Student: The target is a SAM domain-containing protein from Neopterygii: MSLPKRVSLWTVVDVFDWVKEQYPNQKSVLQVAIFKHDISGRALLRMGEHQLERMGVEVEHLQEILLDILLLRVQEELENLNDIFSECFSS

The starting antibody Fv is: VH: QVQLVQSGAEVKKPGASVKVSCKGSGYTLSTHRIHWVRQAPGQRLEWIGEIFHILDLEKYNQKFKGRVTLTVDISASTAYMELSSLRSEDTAVYYCARFQSDPFDDTFYSIWGQGTLVTVSS VL: DVVMTQSPLSLPVTPGEPASISCRSSQSVDPYRLDNILNWYLQKPGQSPQLLIYGVSNRASGVPDRFSGSGSGTDFTLKISRVEAEDVGVYYCMQSTPDSITFGQGTKVEIK

How does it sit?

Tutor: Every structure and outcome here is computed; no binder is made or tested. Numbering is sequential along each chain, with HC and LC marking the binder's heavy and light chains; unprefixed residues are the target's.

CDR-H2 rests against the hydrophobic F16, V32 and F35. In CDR-H3, HC S101 hydrogen-bonds to H37, while HC P103 and HC F104 cover a patch including I39, A43, M47 and M55. CDR-L1 lies around R54. This design is our first reference.

Student: LC L34 touches H37 and R54, sharing a backbone hydrogen bond with the latter. Does LC L34I gain or lose affinity?

Tutor: It loses predicted affinity, so the reference stays. No reliable pose emerges, leaving the cost of this small change in shape unexplained.

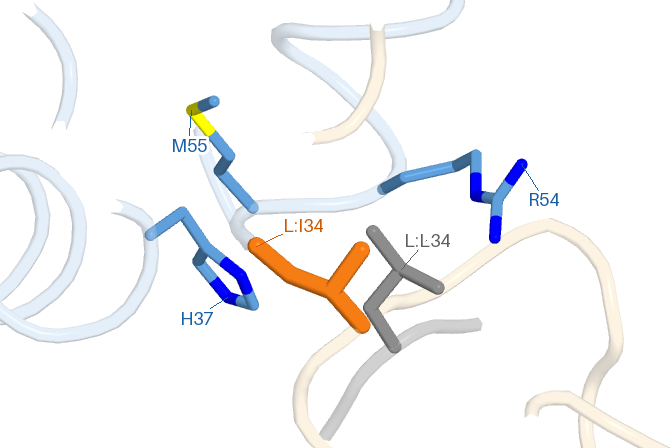
LC L34I beside H37, R54 and M55, with the old side chain gray, the new one orange and target residues blue. These views use one predicted model apiece and draw its polar contacts as dashes; the discussion ignores those that don't recur across predictions.

Student: HC I54 leans on F35. How would binding shift with HC I54Y?

Tutor: It is not expected to shift, so isoleucine stays. Tyrosine keeps F35, reaches V13 and F16, and hydrogen-bonds to D17, but the extra contacts bring no evident benefit.

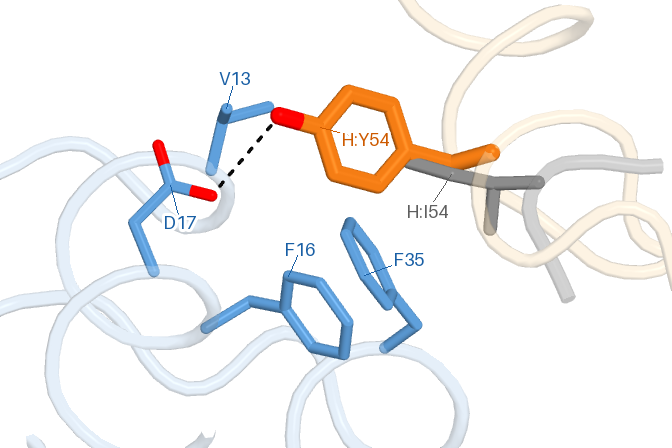
HC I54Y with V13, F16, D17 and F35.

Student: HC R33 lies against the similarly charged K36, and HC S101 bonds to H37 through backbone and side chain. Would HC R33Y + HC S101W bind less well than the reference?

Tutor: No, about as well in the predictions, and neither mutation is kept. Tyrosine meets V32, tryptophan retains only the backbone bond, and HC P103 loses its Q51 contact and R54 bond. Relief of charge repulsion may offset those losses.

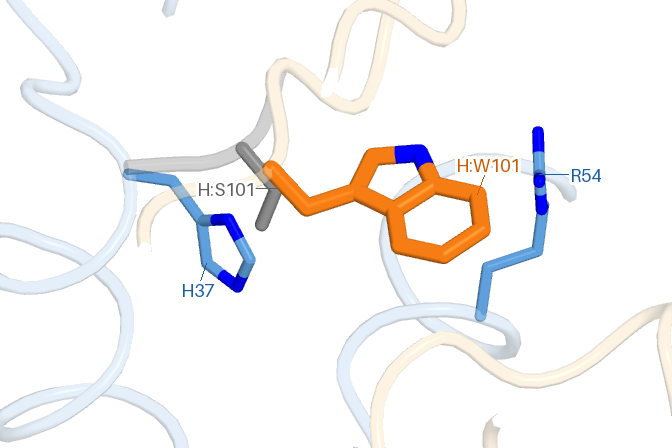
HC S101W with H37 and R54.

Student: HC F52 sits against V32 and F35. Would HC F52R disrupt binding?

Tutor: Yes, modelled binding weakens, and the mutation is dropped. The pose is uncertain, but a charged side chain probably suits this hydrophobic patch poorly.

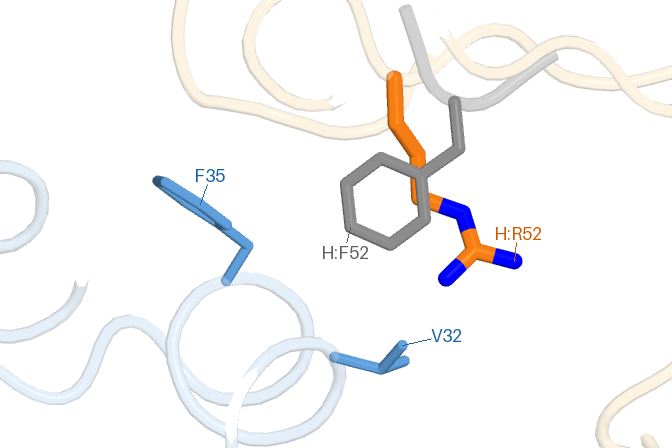
HC F52R with V32 and F35.

Student: HC F104 covers A43, R46, M47 and Q51, while LC L34 touches H37 and R54. If the reference acquires HC F104Q + LC L34Y, which way does binding move?

Tutor: Sharply downward, by prediction, so both are discarded. There is no dependable pose. Losing aromatic packing or crowding the leucine's site could each contribute.

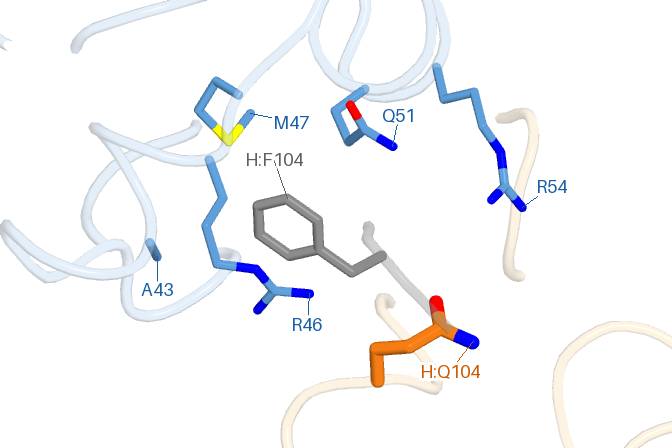
HC F104Q, overlaid on the reference pose, with A43, R46, M47, Q51 and R54.

Student: HC D102 only grazes H37, while HC F104 covers the patch around M47. Is HC D102N + HC F104E better, worse or equivalent?

Tutor: A worse predicted binder, and not kept. Its placement is unclear. Glutamate plausibly replaces the ring's nonpolar packing badly, although the asparagine may share the blame.

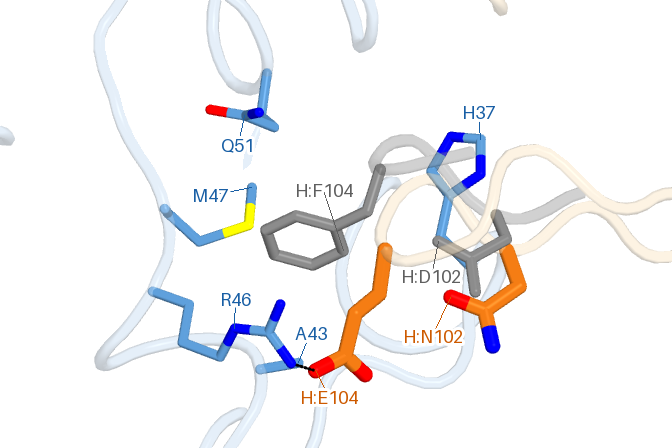
HC D102N + HC F104E with H37, A43, R46, M47 and Q51.

Student: HC R33A + LC L34V shortens the residue beside K36 and the one against H37 and R54. Does it gain or lose affinity?

Tutor: Neither; computed affinity is conserved, and the reference stands. Alanine makes no stable contact, while valine keeps leucine's partners and adds M55. HC F52 shifts from V32 to K36. Since isoleucine fares worse, removing the repulsion with K36 might be masking a cost from valine.

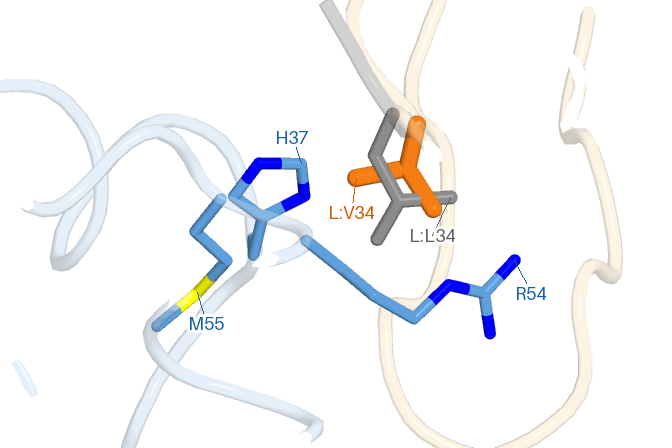
LC L34V with H37, R54 and M55.

Student: HC I54 touches F35, and HC S101 bonds to H37. How would binding shift with HC I54V + HC S101D?

Tutor: It is predicted to weaken greatly, so neither carries forward. No trustworthy pose results. Aspartate's charge may upset the bonding to H37, but this design cannot separate the mutations.

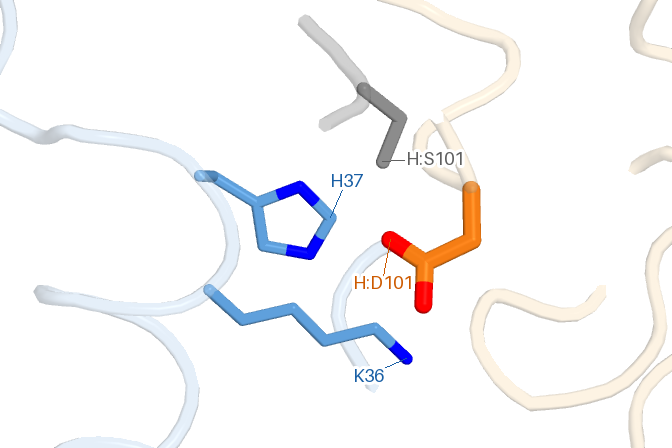
HC S101D, overlaid on the reference pose, with K36 and H37.

Student: HC L55 contacts F16 and V32; LC Y32 lies against H50, E53 and R54 and hydrogen-bonds to them. Would HC L55W + LC Y32T bind less well?

Tutor: Yes, less well in the model, and the reference holds. With the pose unresolved, one can only suspect that tryptophan is too bulky or threonine a poor partner for R54.

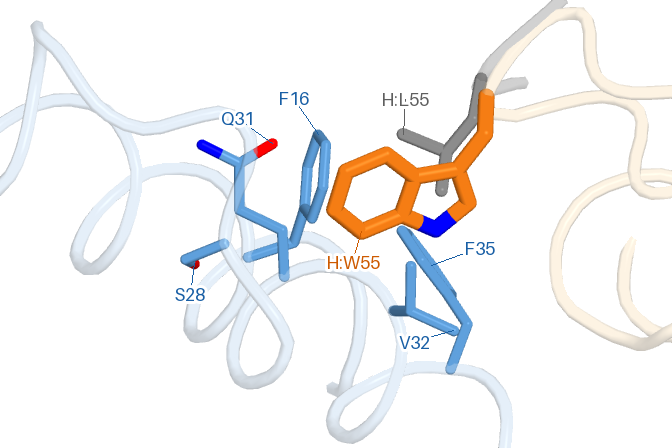
HC L55W, overlaid on the reference pose, with F16, S28, Q31, V32 and F35.

Student: HC R33 still faces K36, and HC D106 forms a salt bridge with R54. Would HC R33F + HC D106G disrupt binding?

Tutor: No, it enhances predicted binding and becomes the reference. Phenylalanine settles against V32, which HC F52 releases. Glycine scarcely reaches R54, HC H32 loses its bond to D38, and LC Y32 gains one to H50's backbone. Trading repulsion for hydrophobic packing may outweigh the lost salt bridge, though glycine's flexibility could also help.

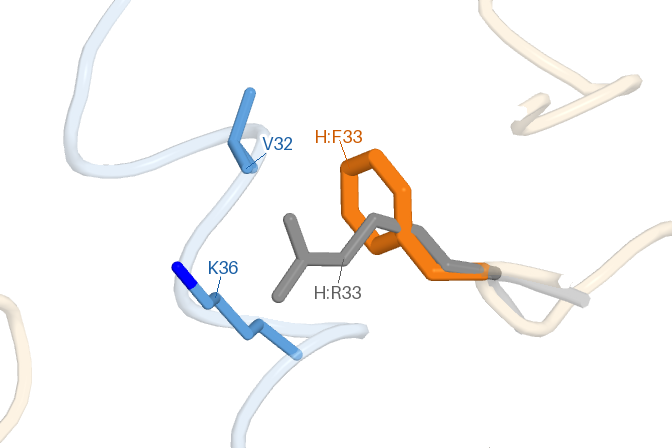
HC R33F with V32 and K36.

Student: HC P103 nestles among H37, I39 and M55, its backbone bonded to R54. LC D35 only brushes R54, M55 and G56. If this reference acquires HC P103R + LC D35M, where does binding go?

Tutor: Steeply downward, the predictions say, so both are dropped. No convincing pose remains. A long, charged arginine probably fits proline's snug site badly, though methionine's part is unknown.

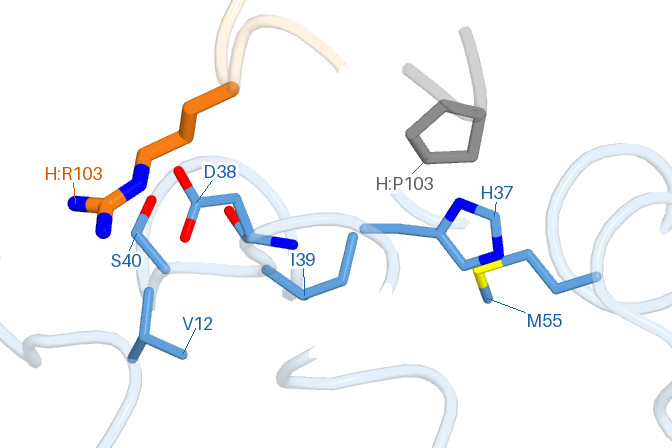
HC P103R, overlaid on the reference pose, with V12, H37, D38, I39, S40 and M55.

Student: HC F52 now touches only F35. Is HC F52Y better, worse or equivalent?

Tutor: A better predicted binder, and the new reference. Tyrosine spans V32 and F35, while HC F33 gains K36 and HC I54 gains V13. Fuller packing along this face is the likely reason.

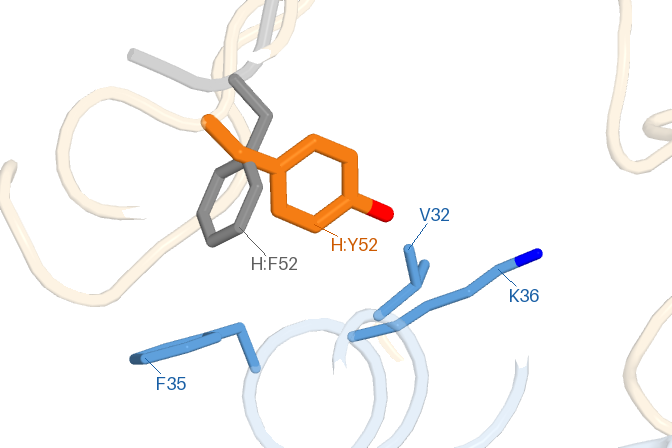
HC F52Y with V32, F35 and K36.

Student: HC Y52 covers V32 and F35, and LC Y32 bonds to H50, E53 and R54. Does HC Y52L + LC Y32E gain or lose affinity?

Tutor: It gains computed affinity and takes over as the reference. Leucine keeps only F35, and glutamate only the backbone bond to R54. HC P103 picks up a backbone bond to R54, while HC I54 loses V13. These sparser contacts do not explain the gain, though glutamate's charge may complement R54.

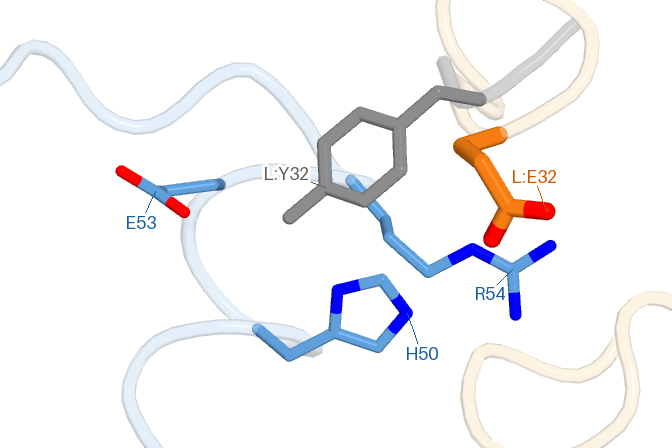
LC Y32E with H50, E53 and R54.

Student: HC L55 now contacts F16, Q31, V32 and F35. How would binding shift with HC L55I?

Tutor: No real shift is predicted, so leucine stays. Isoleucine retains only F16, and HC P103 loses its R54 bond. Perhaps in compensation, HC Q100 bonds to F35's backbone and LC D35 meets M55.

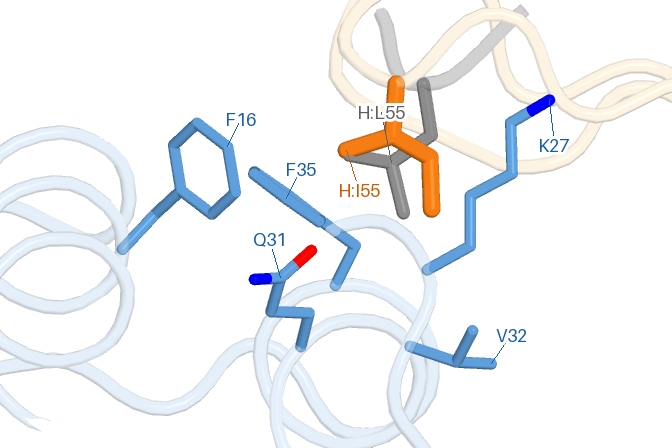
HC L55I with F16, K27, Q31, V32 and F35.

Student: HC Y27 has no lasting target contact, and HC I54 rests on F35. Would HC Y27P + HC I54V bind less well?

Tutor: No, it is expected to bind about as well, and the reference is unchanged. Proline stays off the target, and valine still reaches F35. That tolerance points toward HC S101D as the cause of the earlier large loss.

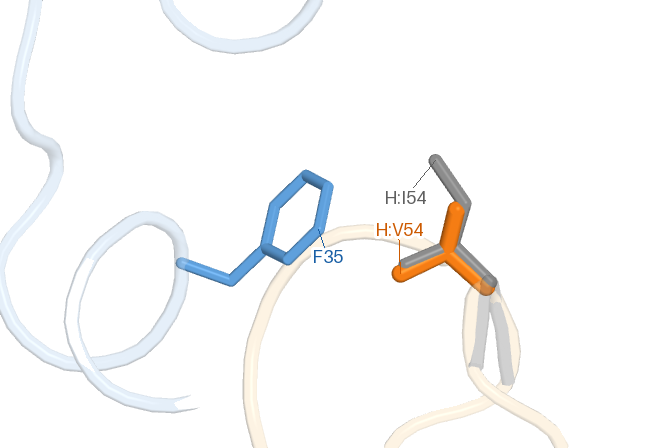
HC I54V with F35.

Student: LC L34 still lies against H37 and R54, bonded to the latter's backbone. Would LC L34S disrupt binding?

Tutor: Yes, predicted binding is severely disrupted, so leucine remains. Serine keeps the backbone bond and adds hydrogen bonds to H37 and R54's backbone, but loses the packing. Polar bonds apparently cannot replace leucine's nonpolar fit.

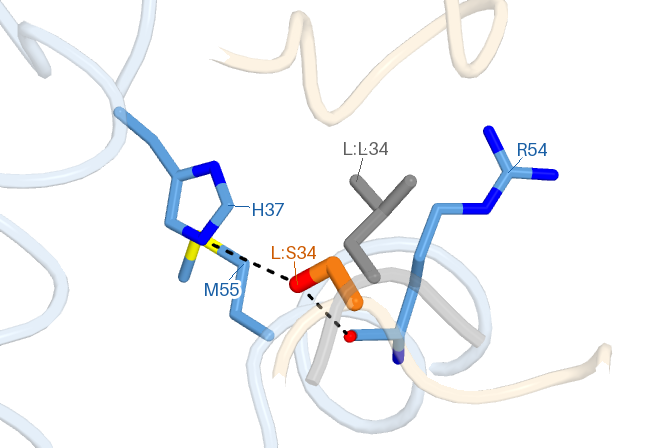
LC L34S with H37, R54 and M55.

Student: Which design ranks highest overall?

Tutor: The one carrying HC R33F + HC F52L + HC D106G + LC Y32E, predicted to bind far better than the start: VH: QVQLVQSGAEVKKPGASVKVSCKGSGYTLSTHFIHWVRQAPGQRLEWIGEILHILDLEKYNQKFKGRVTLTVDISASTAYMELSSLRSEDTAVYYCARFQSDPFDGTFYSIWGQGTLVTVSS VL: DVVMTQSPLSLPVTPGEPASISCRSSQSVDPERLDNILNWYLQKPGQSPQLLIYGVSNRASGVPDRFSGSGSGTDFTLKISRVEAEDVGVYYCMQSTPDSITFGQGTKVEIK

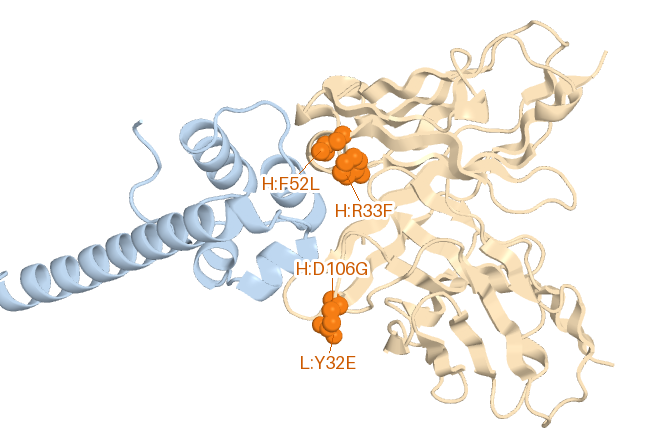
The final complex, with the target pale blue, the binder pale orange and side chains differing from the start as orange spheres.

Student: What does this target want from a binder?

Tutor: The predictions favor a closely fitted center: leucine at LC 34 against H37 and R54, serine at HC 101 bonding to H37, proline at HC 103 against I39 and M55, and phenylalanine at HC 104 over A43 and M47. The evidence for those heavy-chain positions comes from paired mutations, and one pair tolerates tryptophan at HC 101.

Along F16, V32, F35 and K36, they favor uncharged packing residues: phenylalanine at HC 33, tyrosine or leucine at HC 52, and leucine or isoleucine at HC 55, with HC 54 more forgiving. Near R54, glutamate at LC 32 and glycine at HC 106 are favored alongside their partner mutations.

They argue against arginine at HC 52, probably against charges at HC 101, 103 and 104, and against exchanging the packing of LC L34 for extra hydrogen bonds.